# Designing a minibinder for an Actinomadura YbaB/EbfC protein

The target is a YbaB/EbfC family DNA-binding protein from Actinomadura.

Target sequence: MEDSTVAQGLDQLYRLKEAIKDIAKNPYVATSSDGLIKVSAVASGQVVDININPRVYRNPDSVGLASTILQTLNQAIAGATAMQLESLERASGGLAGSFQELLQSAAAVAEELMDEADDMWRQE

Starting binder: MRERLKRLFRRLYRKGILSRRSVKLAGFVIQLVEQFYPDDASPDEERELIDVAEDIIREIVRAFN

Structure prediction before any mutation:
């Protein structure tokens, strides 16, 4: 199926919009290996929920519990970051070049615009 | 018309509304528009492309702020 350049751009932008909505709606949830600890994090890296299964209290072990929570927290934060990268990769599926090059180009565009905004503020 | 997106970005940045992740994602949107912006786009095609991109930038602000 052949599409025009504008149609390809619109398709990419709608895919990106959907990915951003999914990230915003669906926190990443990490689960400890024993299934008793669940940690939820959002794309910003903020942890928004910790669930501790009451079965943890059958065998009290505060040091083990703290260690498991910490490990699961780090898994949730890392998973939320990976989701963001995956979403950008999906949105870039029709673009030429590698995903790494697209990330570098985006960062350069953002930096240029921040510099321009700072310069315009100074002149005002 | 592409200048409209850049003006939105600069305004949001100057107001301190853009988080670190929002800045990168907004840059990605602008890069996509630049890559798919044909020299011979009709005014209606141009407007639709820019309107969608602007909507995405505003969605990024809602999602990450």
């Amino acid at each position: 199926m052949e599409d025009s350049t504008v149609a390809q751009g619109l398709d990419q932008l709608y895919r990106l919009k959907e990915a951003i909505k999914d990230i915003a709606k669906n926190p990443y949830v990490a689960t400890s290996s024993d299934g008793l600890i669940k940690v939820s994090a959002v794309a910003s890296g903020q942890v928004v929920d910790i669930n501790i299964n009451p079965r943890v209290y059958r065998n009290p072990d505060s040091v083990g519990l703290a260690s498991t929570i910490l490990q699961t927290l780090n898994q949730a934060i890392a998973g939320a970051t990976a989701m963001q990268l995956e979403s950008l990769e999906r949105a870039s599926g029709g673009l030429a070049g590698s995903f790494q090059e697209l990330l570098q180009s985006a960062a350069a565009v953002a930096e240029e615009l921040m510099d321009e905004a700072d310069d315009m503020w100074r002149q005002e | 018309m592409r200048e409209r997106l850049k003006r939105l970005f600069r305004r949001l940045y100057r107001k301190g509304i853009l988080s670190r992740r929002s800045v990168k994602l907004a840059g990605f949107v602008i890069q996509l528009v630049e890559q798919f912006y044909p020299d011979d786009a009709s005014p209606d095609e141009e407007r639709e492309l820019i309107d969608v991109a602007e909507d995405i930038i505003r969605e990024i602000v809602r999602a990450f702020n």

All structures and binding effects here are computed rather than measured.

## Step 1: Arg10Glu, Tyr13Lys, Arg14Tyr, Phe64Tyr

Are these mutations enhancing, neutral or detrimental for affinity?

Prediction: Detrimental. On binder helix 1, Glu10 puts a like charge beside target Glu116, where arginine made a salt bridge. Lys13 loses tyrosine's contacts with target Met114 and Asp118, and Tyr14 loses a salt bridge to target Glu124. On helix 3, Tyr64 trades target Ile23 for a hydrogen bond to Gln84. Poorer pairing with the acidic patch is a plausible cause. The starting binder remains the parent sequence, the best design so far.

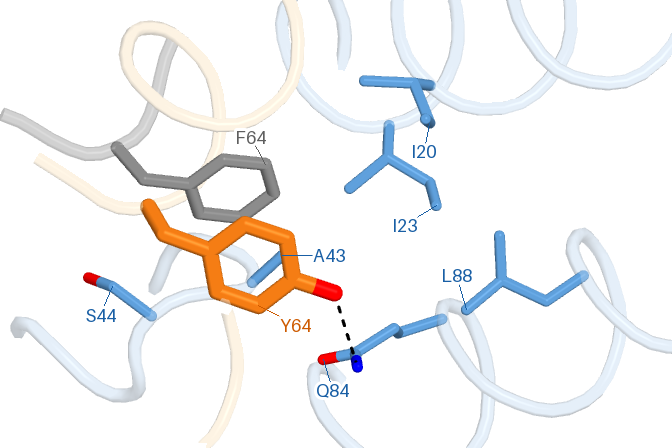
Phe64Tyr near target Ile23, Ala43 and Gln84, with the old side chain gray, the new one orange and target residues blue. Here and below, any dashes link polar atoms that lie close in one sampled model; the text counts only contacts that most of the models share.

## Step 2: Arg10Asn, Tyr13Met, Gln31Tyr

Where does this variant stand relative to the parent sequence in binding?

Prediction: Behind it, and it is dropped. The mutations remove the groups that paired with target Glu116 and Asp118, and add a ring on helix 2 where glutamine touched target Ser105 and Val109. No reliable pose emerges, so the new contacts are unknown.

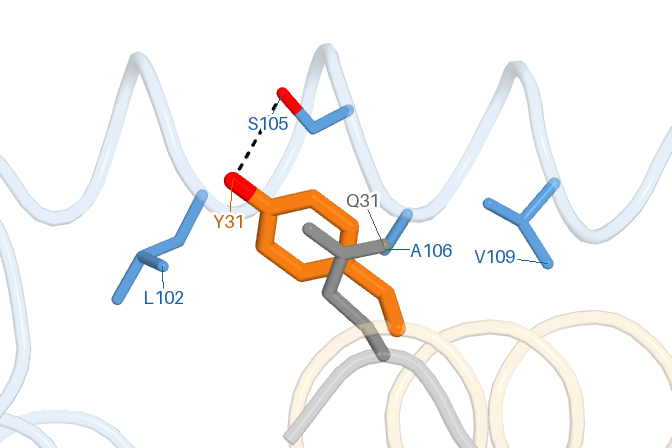
Gln31Tyr with target Ser105, Ala106 and Val109.

## Step 3: Lys24Arg, Leu25Gln, Leu49Phe

How is binding affected by these mutations?

Prediction: Hardly at all, so the parent sequence stays. On helix 2, Arg24 only grazes the target, as lysine did, and Gln25 gives up packing against target Leu88. On helix 3, Phe49 keeps leucine's partners, target Gly9, Leu10 and Leu13. New salt bridges elsewhere may offset the losses.

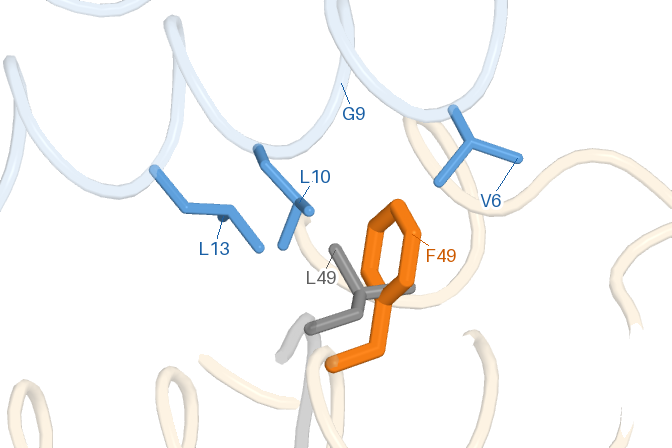
Leu49Phe with target Gly9, Leu10 and Leu13.

## Step 4: Phe36Tyr

Does this mutation hurt or help binding?

Prediction: Neither, and it is not kept. Either ring on helix 2 lies against target Thr5, Gln8, Gly9, Gln12 and Leu95. The added hydroxyl finds no hydrogen-bond partner on the target.

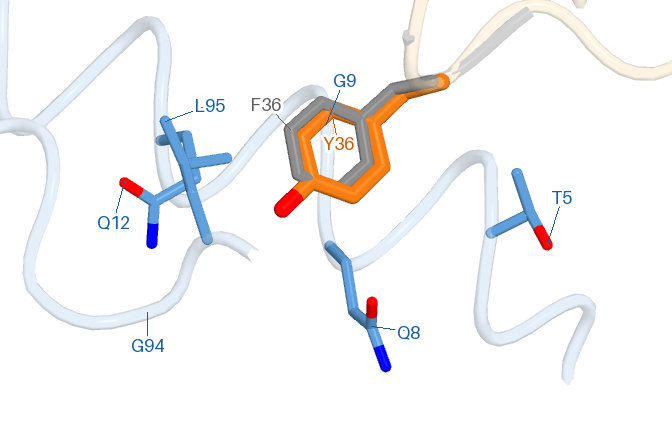
Phe36Tyr with target Thr5, Gln8, Gly9, Gln12 and Leu95.

## Step 5: Lys24Gln, Phe28Leu, Val52Leu

Would you class their effect on affinity as enhancing, neutral or detrimental?

Prediction: Enhancing, and this becomes the parent sequence. On helix 3, the longer Leu52 reaches target Leu10 as well as Leu13 and Tyr14. On helix 2, Gln24 still just brushes target Ala106, while Leu28 keeps Ala106 but loses Leu16 and Leu102. Fuller hydrophobic packing at position 52 may help, though no mutation can be credited alone.

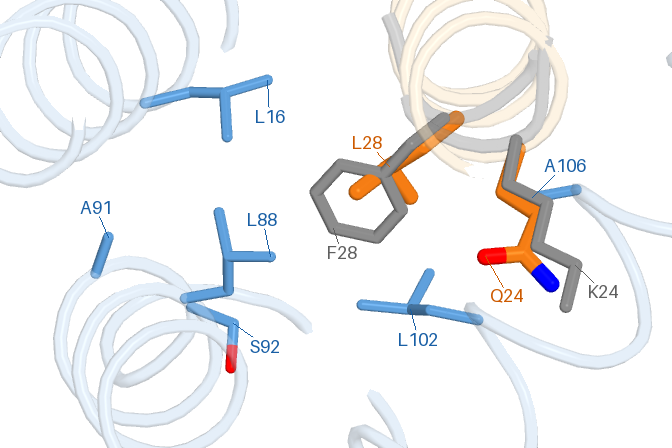
Phe28Leu and Lys24Gln with target Leu16, Leu102 and Ala106.

## Step 6: Leu32Ile, Leu52Phe, Ile56Thr

How does this variant compare with the parent sequence in binding?

Prediction: Level with it, so nothing carries forward. Ile32, on helix 2, keeps target Gln12, Leu13 and Leu95. Phe52 adds a contact with target Lys17, while the smaller, polar Thr56 one turn along loses target Leu13 and Leu16. Gain and loss may cancel.

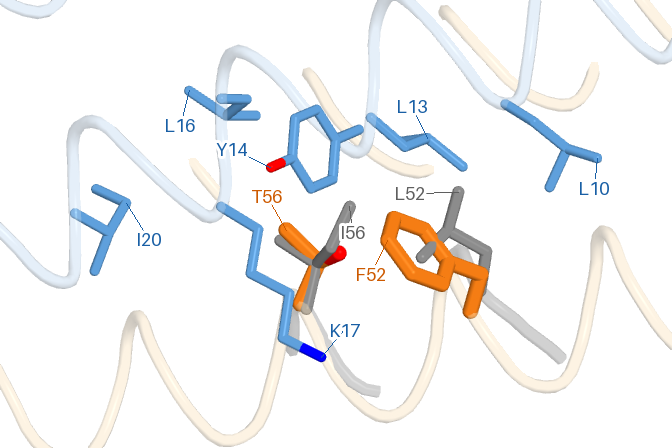
Leu52Phe and Ile56Thr with target Leu13, Leu16 and Lys17.

## Step 7: Lys6Leu, Arg14Val, Leu28Asp, Ile56Trp

What do these mutations do to binding?

Prediction: They weaken it greatly and are discarded. On helix 1, Lys6 rested on target Leu113, while Arg14 made only glancing contact. The variant has no dependable pose, so explanations are tentative. Asp28 puts a charge where leucine met target Ala106, and Trp56 may be too bulky beside target Leu13 and Leu16.

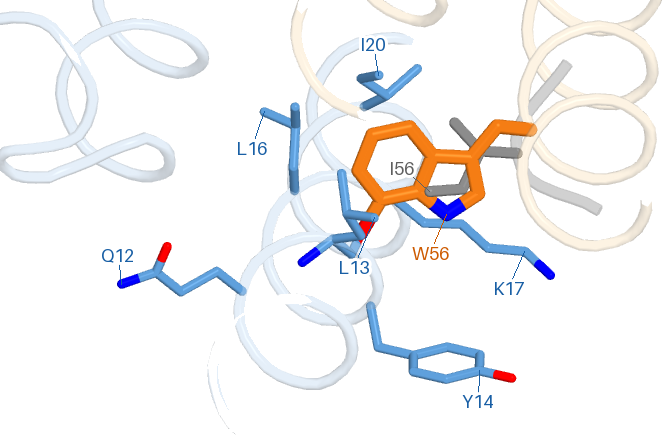
Ile56Trp with target Leu13, Leu16 and Lys17.

## Step 8: Tyr13Gln, Arg21Gln, Asp55Asn, Phe64Tyr

Do these mutations hurt or help binding?

Prediction: They hurt, and the parent sequence stands. Gln13 loses tyrosine's hold on target Met114, Ala117 and Asp118, and Tyr64 again leaves target Ile23. Position 21 on helix 2 stays marginal. New hydrogen bonds, from Asn55 on helix 3 to target Lys17 and from Tyr64 to target Gln84, apparently cannot replace the lost packing.

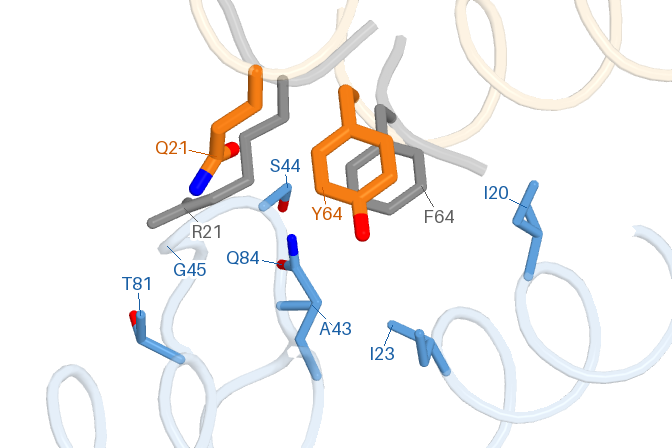
Phe64Tyr and Arg21Gln with target Ile23, Ala43, Ser44 and Gln84.

## Step 9: Ala63Val

Is this mutation enhancing, neutral or detrimental for affinity?

Prediction: Enhancing, and it joins the parent sequence. Near the end of helix 3, alanine touched target Ala24, and valine also reaches Ile20. The gain belongs to this one mutation, probably because its extra methyl groups cover more hydrophobic surface.

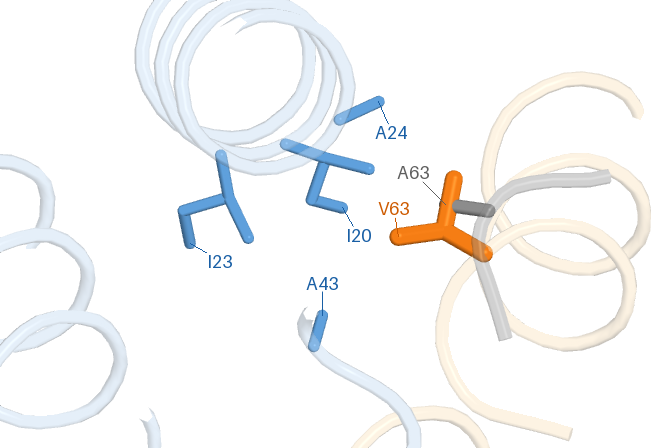
Ala63Val with target Ile20 and Ala24.

## Step 10: Leu25Ile, Phe36Leu, Glu48Ser, Ala53Leu

Where does this variant's binding stand against the parent sequence?

Prediction: Far behind, so it is set aside. Ile25 loosens its grip on target Leu88, and Leu36 loses target Thr5 and Gln8. On helix 3, the short Ser48 scarcely reaches target Leu10, which glutamate packed against, and Leu53 makes no lasting contact. Binder Phe9 also loses target Ala110, Leu113 and Met114, suggesting a disturbance across the interface.

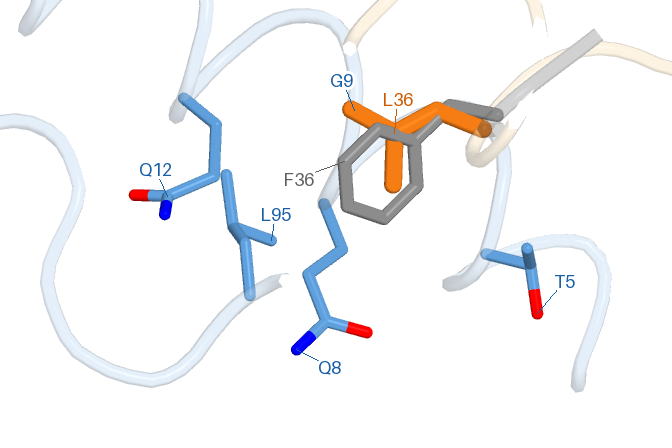
Phe36Leu with target Thr5, Gln8, Gly9 and Leu95.

## Step 11: Arg10Lys, Gln31Ile, Ala53Gly

How does binding respond to these mutations?

Prediction: It barely moves, and they are not retained. Lys10 preserves the positive charge and the salt bridge to target Glu116. Ile31 extends packing from target Ser105 to Ala106 and Val109, but binder Ile30 loses Val109. Gly53, like alanine, only skims target Leu13.

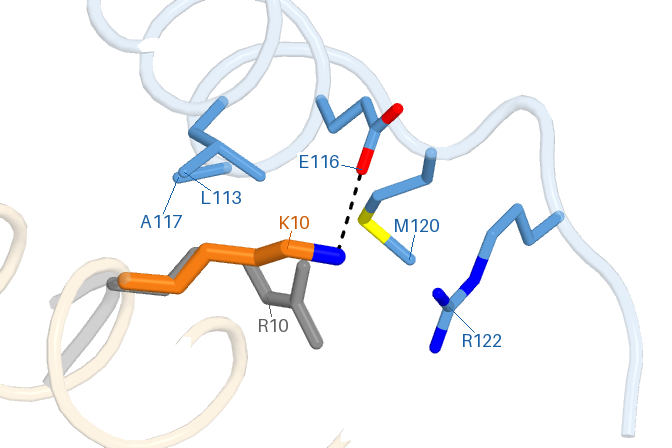
Arg10Lys with target Leu113, Glu116 and Ala117.

## Step 12: Arg10Lys, Val23Ala, Leu32Ile, Ile56Val

Is binding hurt or helped by this set?

Prediction: Helped, and all four enter the parent sequence. Lys10 keeps its salt bridge and Ile32 its partners. Val56 touches target Leu16 in addition to Leu13 and Lys17. On helix 2, Ala23 eases away from target Met114, while neighboring Gln24 gains a hydrogen bond to the backbone of target Leu103 and packs against Ala107. Smaller side chains may let the helices settle closer, but their effects are not separated.

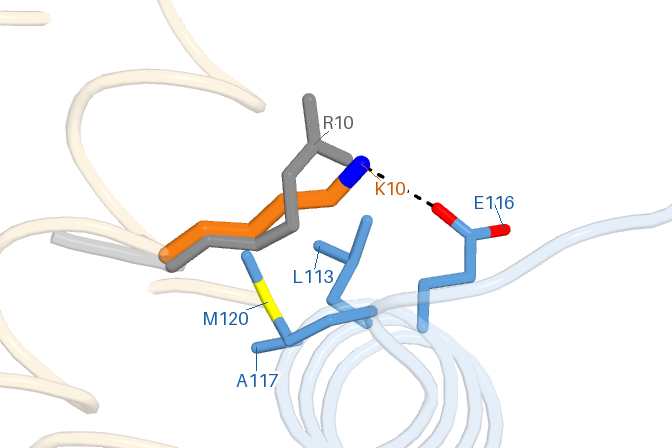
Arg10Lys with target Glu116, Ala117 and Met120.

## Step 13: Lys6Phe, Tyr13Leu, Arg21Leu, Val63Met

Is the effect on affinity enhancing, neutral or detrimental?

Prediction: Strongly detrimental, and the set is rejected. Phe6 loses target Leu113. Leu13 on the binder keeps target Met114 but loses Ala117 and the hydrogen bond to Asp118. Leu21 firms up contact with target Gln84, and Met63 keeps valine's partners. The damage seems concentrated on helix 1, where Phe9 and Lys10 also shed contacts.

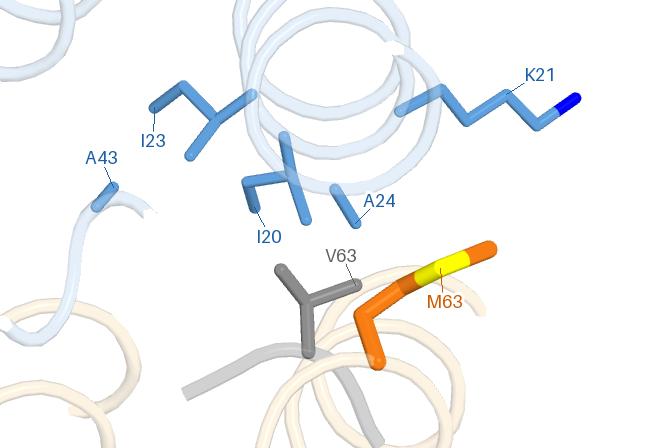
Val63Met with target Ile20 and Ala24.

## Step 14: Tyr37Leu, Glu48Met, Phe64Ser

How does this variant rank against the parent sequence in binding?

Prediction: Behind it, so it goes no further. Loop position 37 remains peripheral, and Met48 packs against target Leu10 as glutamate did. The small, polar Ser64 loses all the ring's contacts with target Ile20, Ile23, Ala43 and Gln84, the likeliest cause.

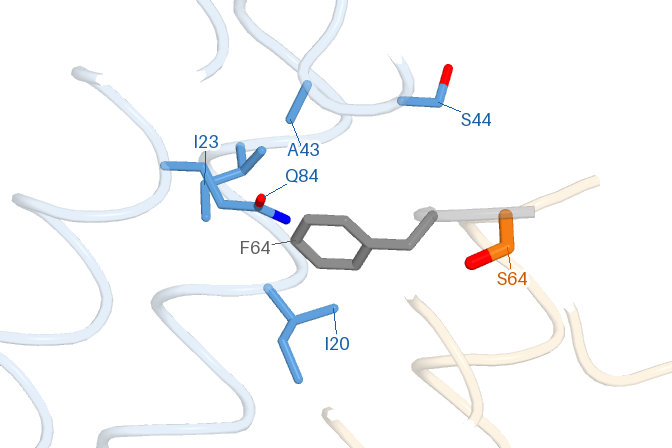
Phe64Ser with target Ile20, Ile23, Ala43 and Gln84.

## Step 15: Gln31Ile

How is binding affected by this mutation alone?

Prediction: It isn't, really, so glutamine stays. Gln31 hydrogen-bonds to target Ser105 and the backbone of Ala106, whereas isoleucine packs against both and Val109. Polar and nonpolar contacts appear to serve about equally here.

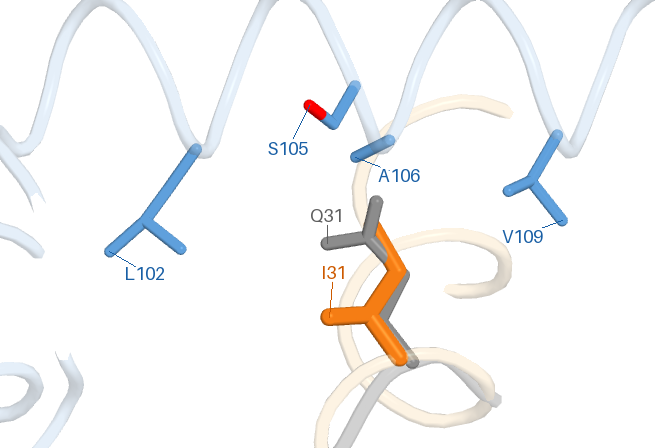
Gln31Ile with target Ser105, Ala106 and Val109.

## Step 16: Arg14Leu, Arg20Pro, Leu49Ile

Would these mutations hurt or help binding?

Prediction: Neither, and the parent sequence is unchanged. Leu14 firms up a light contact with target Ala117, position 20 on helix 2 has no stable partner before or after, and Ile49 keeps target Gly9 and Leu10. Binder Asp55 loses its salt bridge to target Lys17 with no evident net cost.

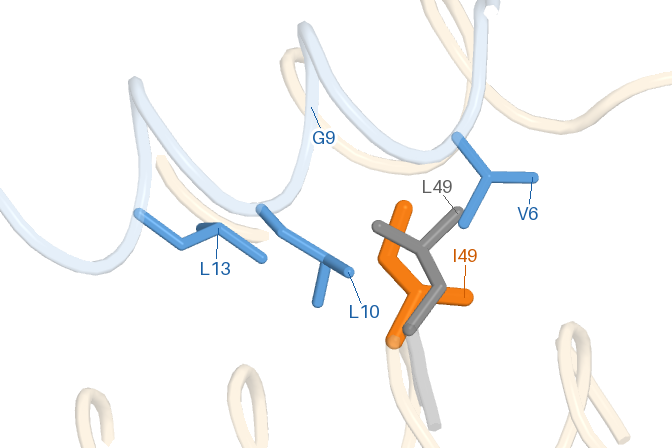
Leu49Ile with target Gly9 and Leu10.

## What this target wants from a binder

The best design combines steps 5, 9 and 12. It has a confidently modelled interface and is predicted to bind far better than the start.

Final binder: MRERLKRLFKRLYRKGILSRRSAQLAGLVIQIVEQFYPDDASPDEERELIDLAEDVIREIVRVFN

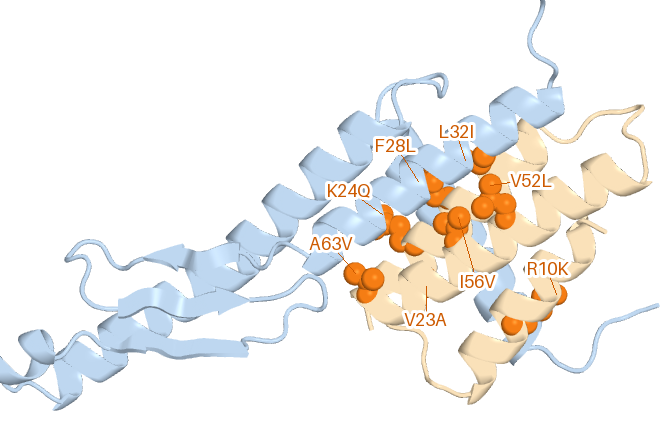
The final complex, with the target pale blue, the binder pale orange and side chains that differ from the start as orange spheres.

On binder helix 1, the predictions favor Phe9 against target Leu113 and Met114, lysine or arginine at position 10 for target Glu116, and Tyr13, which combines packing with a hydrogen bond to target Asp118. Every variant replacing Tyr13 fares worse, though always alongside other mutations.

On helix 2, they favor moderate hydrophobic side chains at positions 28 and 32, Gln24 reaching the target backbone, and phenylalanine or tyrosine at 36. Position 31 accepts glutamine or isoleucine.

On helix 3, they favor a hydrophobic strip of Leu49, Leu52, Val56, Ile60, Val63 and Phe64 along the target's surface from Leu10 to Ala24. Val63 is the only gain traced to a single mutation.

Judging from combined mutations, the predictions argue against acidic residues at binder positions 10 and 28, a very bulky residue at 56, losing the ring at 36, and polar replacements for Phe64.